The target is an RNA polymerase sigma-70 region 2 domain-containing protein from Actinomycetes, possibly just one domain of it.

Target sequence: MTEDVEAAVAATFRQEWSRVVATLIRTTGDWDLAEECAQDAFTRALARWPQDGVPRRPGAWIVTTARNRAVDRLRRRSVEAGKLRELALLGAGPDSEPVREYLTRRLAEVTG

Starting minibinder: SEALERLLSKLRKQDEEIKEEFIRVFKEEHGGSGLSSDELEVMAKYVFKRTYRSFLERLEREFGN

Here is the predicted structure of the unmutated complex.
């Protein structure tokens, strides 16, 4: 990691971190997901910018990277939710209590 | 590494400014939530403390020696 990349990441963090995290929390309703996606964007910048150079618009790069990660993570969750519902329809047995508790807790976090 | 330590130092010097910006932006983004400004501020402070600490720890884990 070079001084140019270090300075660009620090400046971009100051400029973008707050908006990226807060926006992802609002649009996804998932604080853990938002945190991870914002972190992924910045850690990816630290890994790639020394090799590829700092982008012309570092803030836009971070926002796009974080948003794309969130979309990917949400798509994976939709597939998993569909699989769980499919198993329930096949009569896999009553295992709704742990799942219901999880969903209730997550809804409370989003609405609280 | 020396470069990682310089980055962490720059971020920590800015942490109060980043915190205040986060609180302001969080309240803007969730203004339609039905929560009061005081409730949003409490949530924003909690989210900031957790999220910022977690990021610094991840940097140490992934880029520290």
């Amino acid at each position: 990691m070079t001084e140019d990349v270090e300075a660009a990441v620090a400046a971009t963090f100051r400029q973008e971190w707050s908006r990226v995290v807060a926006t992802l929390i609002r649009t996804t309703g998932d604080w853990d997901l938002a945190e991870e996606c914002a972190q992924d964007a910045f850690t990816r910048a630290l890994a790639r910018w020394p090799q590829d150079g700092v982008p012309r618009r570092p803030g836009a790069w971070i926002v796009t990277t974080a948003r794309n990660r969130a979309v990917d993570r949400l798509r994976r969750r939709s597939v998993e939710a569909g699989k769980l519902r499919e198993l329930a329809l096949l009569g896999a047995g009553p295992d709704s209590e742990p799942v219901r508790e999880y969903l209730t807790r997550r809804l409370a976090e989003v609405t609280g | 590494s020396e470069a990682l330590e310089r980055l962490l130092s720059k971020l920590r010097k800015q942490d109060e400014e980043i915190k205040e910006e986060f609180i302001r932006v969080f309240k803007e983004e969730h203004g339609g939530s039905g929560l009061s400004s005081d409730e949003l501020e409490v949530m924003a402070k909690y989210v900031f403390k957790r999220t910022y600490r977690s990021f610094l720890e991840r940097l140490e884990r992934e880029f520290g020696n």

All the structures and outcomes here come from computer models, and none has been checked by experiment.

## Mutant 1: Q14M, Y52L, R53K

In the starting binder, Gln14 lies against target Arg14, Tyr52 rests on target Phe13, and Arg53 has no stable contact. The predicted outcome of these replacements for target engagement is an improvement, so this mutant becomes the incumbent.

Met14 keeps the contact with target Arg14 and also reaches Ala10. Leu52 still meets target Phe13, and Lys53 stays clear of the interface. Methionine plausibly suits the nonpolar surface offered by an alanine and an arginine's stem, but the credit can't be divided here.

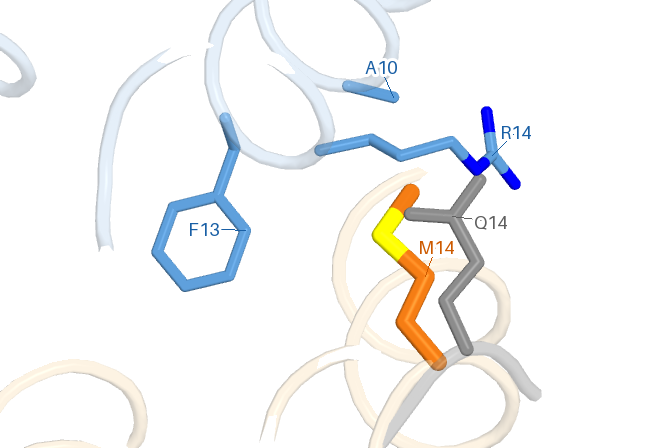
Q14M beside target Ala10, Phe13 and Arg14, with the old side chain gray, the new one orange and target residues blue. Only one of the repeated predictions is pictured each time, with dashes for its possible hydrogen bonds; the description keeps to bonds found in a majority of the models.

## Mutant 2: R50K

Binder Arg50, on the second helix, forms salt bridges with target Asp32 and Glu35 while sitting near the like-charged Arg106. R50K is worth a look because it doesn't move predicted binding. The incumbent stays.

Lysine keeps both bridges and no longer comes close to target Arg106. Either positive side chain seems to satisfy this acidic pair.

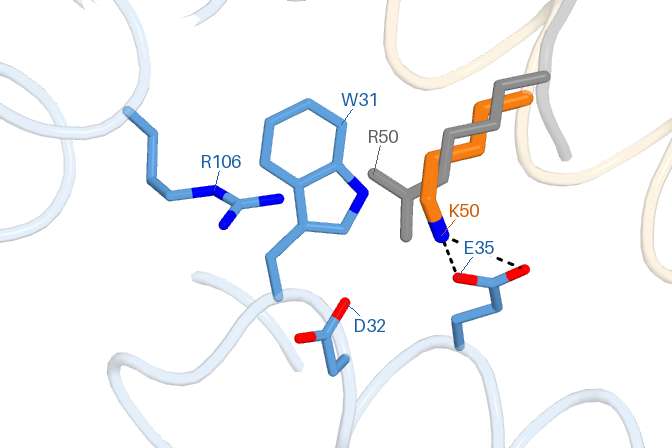
R50K with target Trp31, Asp32, Glu35 and Arg106.

## Mutant 3: L4F

Leu4, near the start of the binder's first helix, touches target Met1. The verdict on L4F is a predicted gain, and it is carried forward.

Phe4 has the same partner. Elsewhere, binder Met14 picks up target Phe13, while binder Glu17 and Phe22 lose some contacts. These shifts don't clearly explain the gain.

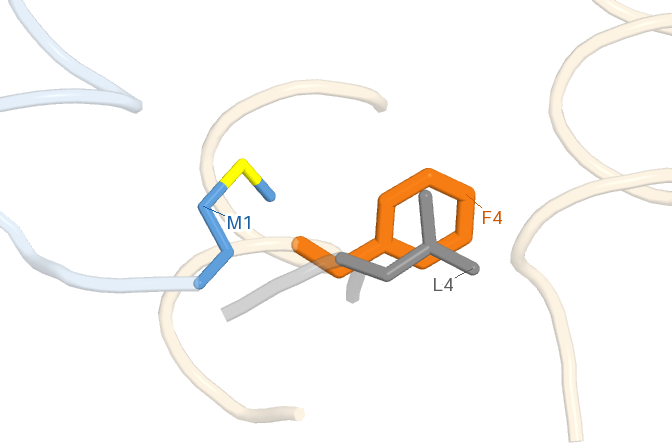
L4F next to target Met1.

## Mutant 4: F4L, M14A, M43L

Binder Phe4 touches target Met1, and Met14 covers target Ala10, Phe13 and Arg14. On the second helix, Met43 sits among target Trp31, Leu103, Arg106 and Leu107. The modelled outcome for engagement is a loss, and the incumbent holds.

Leu4 and Leu43 keep their predecessors' partners, but Ala14 only grazes target Arg14. Lost packing at position 14 is a reasonable suspect, though F4L also undoes the previous gain.

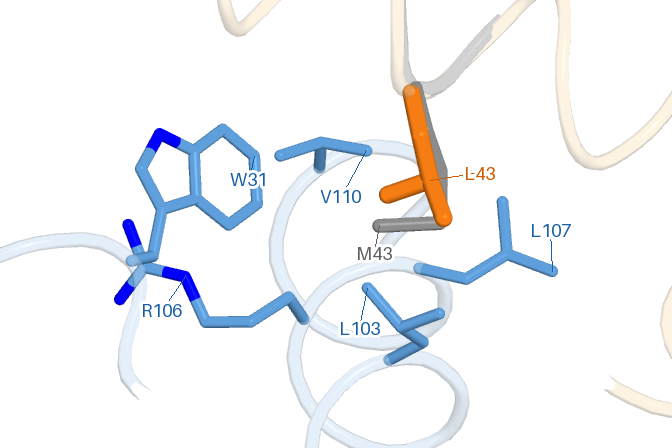
M43L among target Trp31, Leu103, Arg106, Leu107 and Val110.

## Mutant 5: F4L, R6E, F22T

Binder Phe4 rests on target Met1, Arg6 pairs with target Glu3 and Glu6, and Phe22 lies over target Ser18 and Val21. This combination is worth noting because it impairs predicted binding. It is dropped.

Leu4 still reaches target Met1. The binder's new Glu6 touches the target's Glu6, putting two acids where there were salt bridges. Thr22 hydrogen-bonds to target Ser18 but leaves Val21. Charge repulsion, reduced nonpolar contact and the return to Leu4 could each contribute.

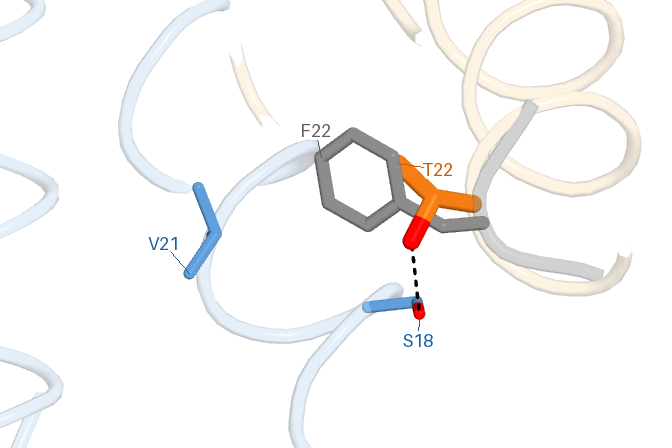
F22T beside target Ser18 and Val21.

## Mutant 6: M14A

Here the only replacement is at binder Met14, which spans target Ala10, Phe13 and Arg14. The computed verdict is a loss, so methionine stays.

Ala14 touches only target Phe13. A methyl group is probably too short to cover this patch, and this replacement may account for some of mutant 4's decline.

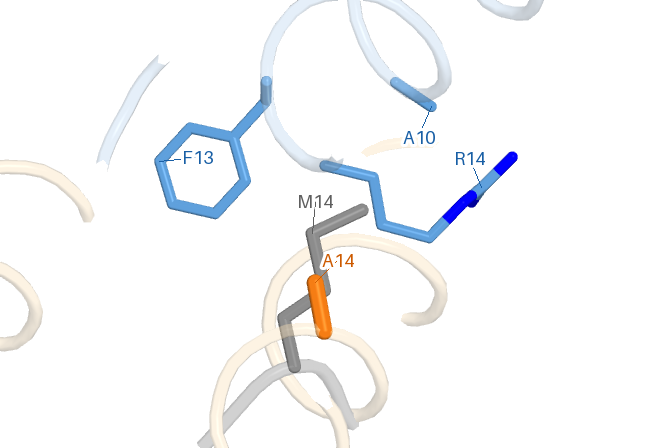
M14A with target Ala10, Phe13 and Arg14.

## Mutant 7: F48H

Phe48, on the binder's second helix, makes no lasting contact with the target. The predicted outcome of F48H for engagement is an improvement, making this the new incumbent.

His48 doesn't contact the target either. Binder Glu17 regains target Arg14, and Phe22 recovers target Ala22 and a backbone hydrogen bond to Ser18, while Met14 loses target Phe13. An indirect effect on how the helices sit is possible, but the contacts don't establish a cause.

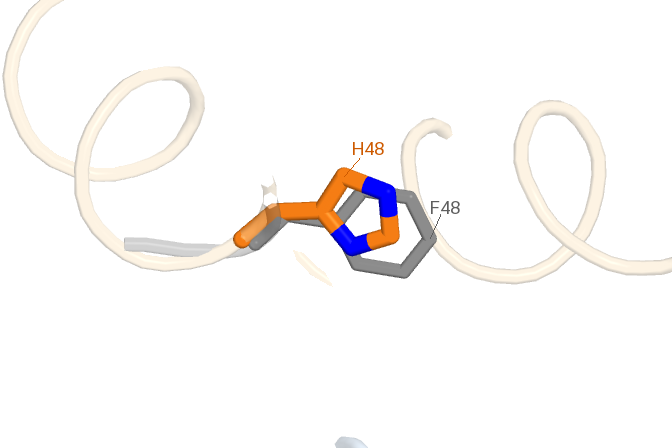
F48H, with no target residue near enough to be drawn.

## Mutant 8: E39Y

Binder Glu39, early in the second helix, leans on target Leu107. E39Y deserves attention because it severely impairs predicted binding, and it is discarded.

The mutant can't be placed reliably on the target, so there are no new contacts to interpret. The ring may be too bulky here, or the charge may have mattered. Either way, a neighboring leucine doesn't guarantee that an aromatic will help.

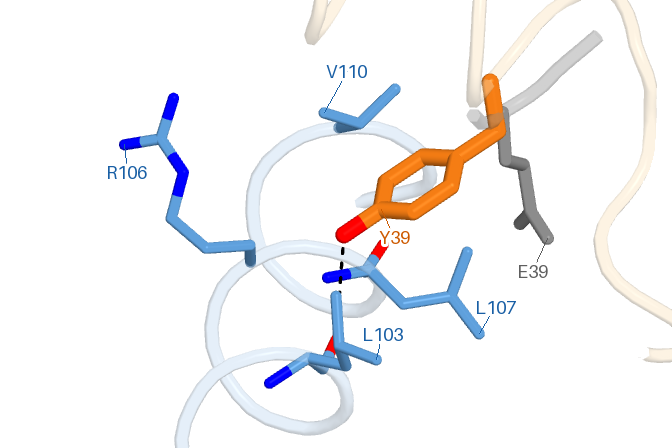
E39Y near target Leu103, Arg106, Leu107 and Val110.

## Mutant 9: M14Q, M43Q, R50K

Binder Met14 now contacts target Ala10 and Arg14, Met43 nestles against target Trp31, Leu103 and Leu107, and Arg50 bridges target Asp32 and Glu35. The verdict on the trio is a predicted loss, leaving the incumbent in place.

Gln14 stays on target Arg14 and hydrogen-bonds to the backbone of Ala10. Gln43 merely brushes target Trp31 and leaves both leucines, as might be expected of an amide in a greasy patch. Lys50 keeps its bridges and was neutral alone, so suspicion falls on the glutamines.

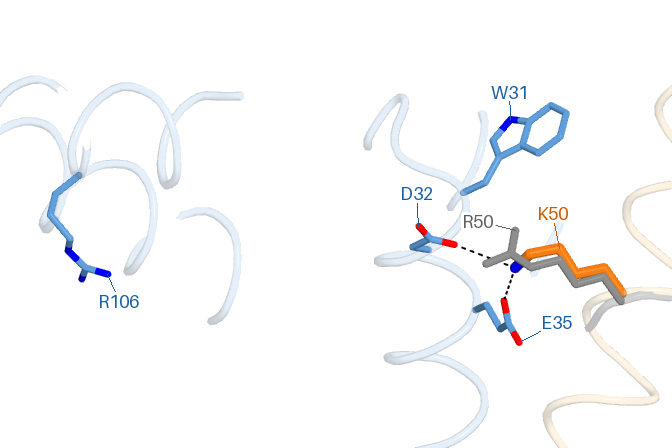
R50K with target Trp31, Asp32, Glu35 and Arg106.

## Mutant 10: M14Q

This mutant changes only binder Met14, which lies across target Ala10 and Arg14. The modelled outcome for engagement is a loss, and Met14 is retained.

Gln14 touches target Arg14 alone. Glutamine is about as long as methionine, so together with the alanine result this suggests that the position needs both reach and nonpolar character. It also supports a role for Q14M in mutant 1.

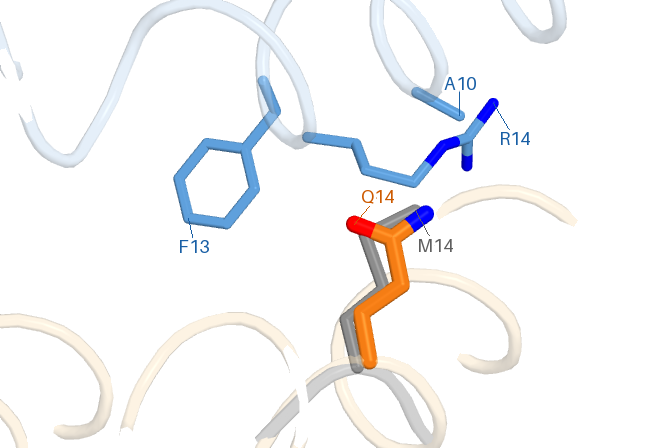
M14Q beside target Ala10, Phe13 and Arg14.

## Mutant 11: K10L, M14A, H30F

Binder Lys10 forms a salt bridge with target Glu6 and touches Ala10, while Met14 meets target Ala10 and Arg14. Binder His30 contacts target Ala22, Ile25, Arg26 and Leu103, and hydrogen-bonds to the Arg26 backbone. The set is worth a look because it sharply impairs predicted binding. It isn't kept.

Leu10 retains only target Ala10, Ala14 only Arg14, and Phe30 only Ile25 and Arg26. Binder Ala3 and Phe4 also let go of target Met1. Losing a salt bridge on top of the already costly M14A may loosen the start of the first helix.

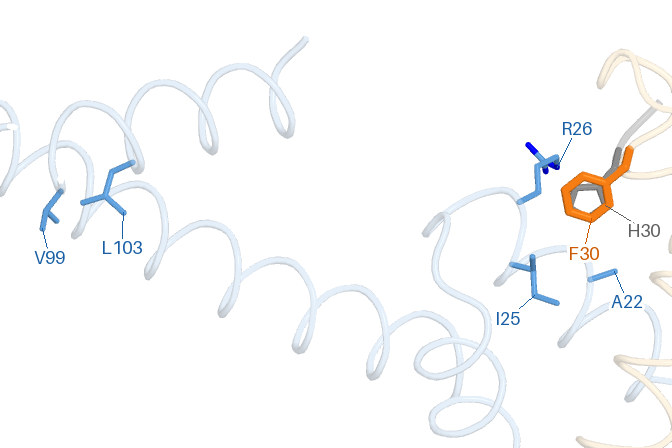
H30F among target Ala22, Ile25, Arg26, Val99 and Leu103.

## Mutant 12: H30F

Now binder His30 is replaced alone. It closes the first helix against target Ala22, Ile25, Arg26 and Leu103, with its hydrogen bond to the Arg26 backbone. The computed verdict is neutral, so the incumbent is unchanged.

Phe30 gives up that bond and target Ala22 but keeps the other partners. Either ring appears to serve. That points toward K10L and M14A in the previous mutant, although the replacements could interact.

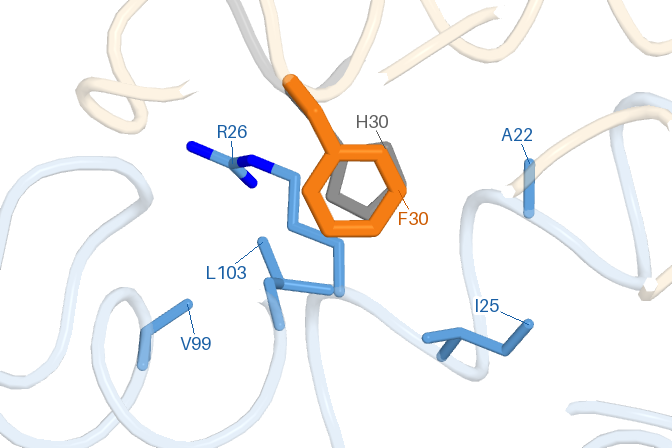
H30F with target Ala22, Ile25, Arg26, Val99 and Leu103.

## Mutant 13: G34S

Gly34, in the loop between the binder's helices, only skims target Arg100. The predicted outcome of G34S for engagement is essentially no change, and glycine stays.

Ser34 makes fuller contact with target Arg100, while hydrogen bonds elsewhere come and go. A little extra contact at this edge seems to count for little.

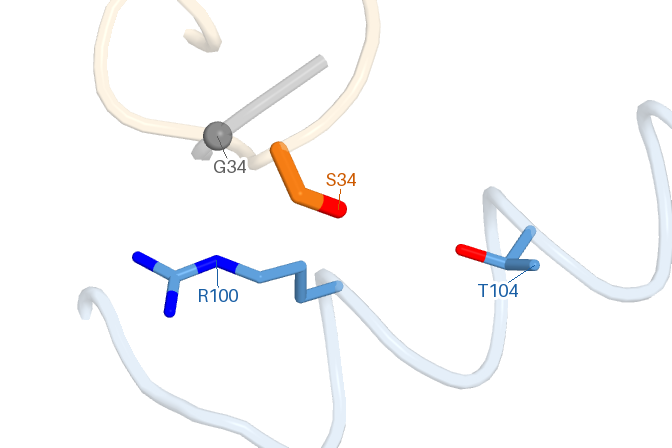
G34S near target Arg100 and Thr104.

## Mutant 14: F55S

Binder Phe55, on the second helix, sits against target Phe13, Trp17, Gln39 and Phe42. F55S is instructive because it drastically impairs predicted binding. The incumbent holds.

No trustworthy bound arrangement emerges for this mutant. A small polar serine would leave the target's aromatic cluster unfilled, which suggests that Phe55 is an anchor.

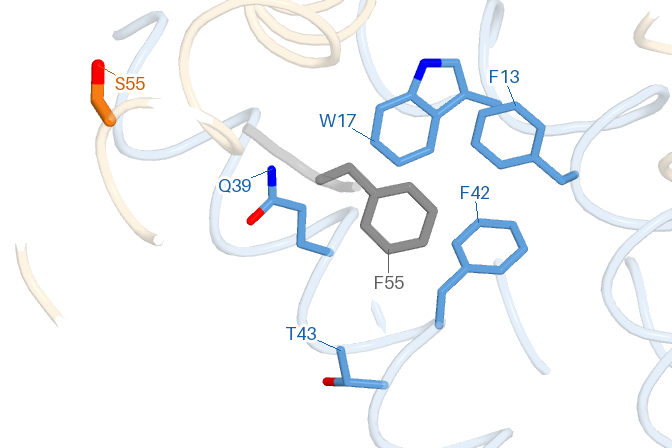
F55S laid onto the incumbent's pose, with target Phe13, Trp17, Gln39, Phe42 and Thr43.

## Mutant 15: F4I

Binder Phe4 has target Met1 as its only partner. The verdict on F4I is neutral in the prediction, and Phe4 is kept.

Ile4 touches the same methionine, so an aromatic ring doesn't appear necessary. The contacts don't reveal why isoleucine matches phenylalanine when leucine fell short of it.

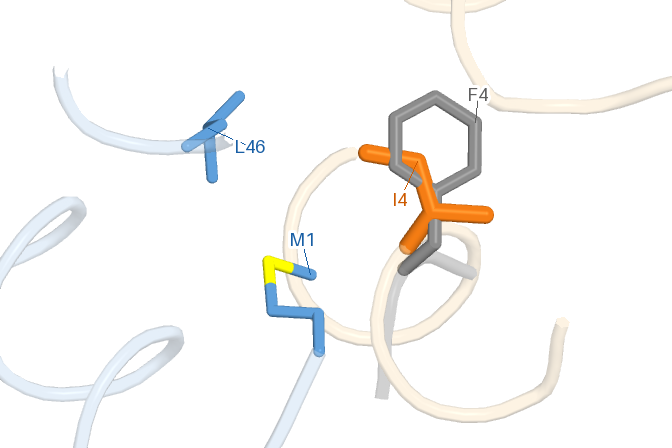
F4I beside target Met1 and Leu46.

## Mutant 16: E28D

Binder Glu28, late in the first helix, forms a salt bridge with target Arg19. The modelled outcome of E28D for engagement is no real change, so the incumbent remains.

Asp28 keeps the bridge despite being a carbon shorter. The flexible arginine can probably accommodate either acid.

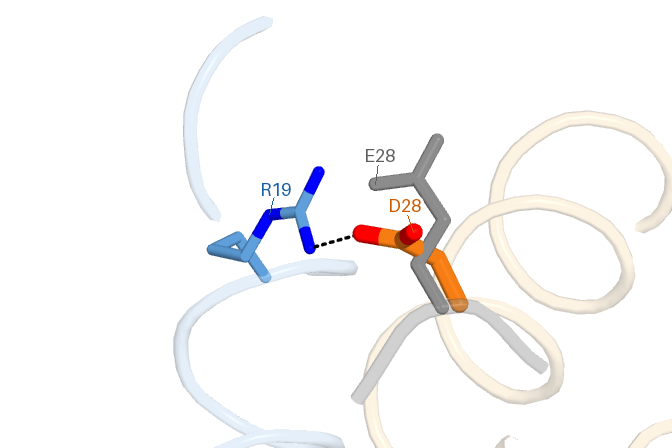
E28D with target Arg19.

## What this target wants

The best design overall is mutant 7, carrying L4F, Q14M, F48H, Y52L and R53K. It is predicted to bind far better than the starting design, with a confidently modelled interface.

Final sequence: SEAFERLLSKLRKMDEEIKEEFIRVFKEEHGGSGLSSDELEVMAKYVHKRTLKSFLERLEREFGN

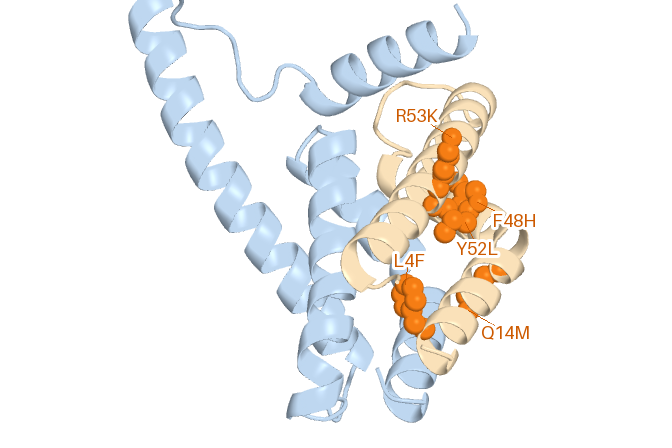
The final complex, with the target pale blue, the binder pale orange and the side chains that differ from the start as orange spheres.

The predictions favor nonpolar side chains at a few key binder positions. Position 55 wants a large one, such as phenylalanine, against target Phe13, Trp17 and Phe42. Position 14 does best with methionine, long and nonpolar, across target Ala10 and Arg14. Position 4 favors phenylalanine or isoleucine by target Met1, and position 30 accepts histidine or phenylalanine. The contacts also argue for keeping binder Phe22 over target Val21 and Met43 against target Trp31, Leu103 and Leu107, though neither was replaced alone.

Around these, the models favor complementary charges. Arginine or lysine at binder position 50 suits target Asp32 and Glu35, and either acid at 28 suits target Arg19. Keeping binder Arg6 and Lys10 near target Glu6 looks prudent, on the evidence of combined replacements only. Histidine is preferred to phenylalanine at binder position 48, although it lies outside the interface.

The binder replacements that the predictions most strongly disfavor on their own are serine at 55 and tyrosine at 39, followed by alanine or glutamine at 14.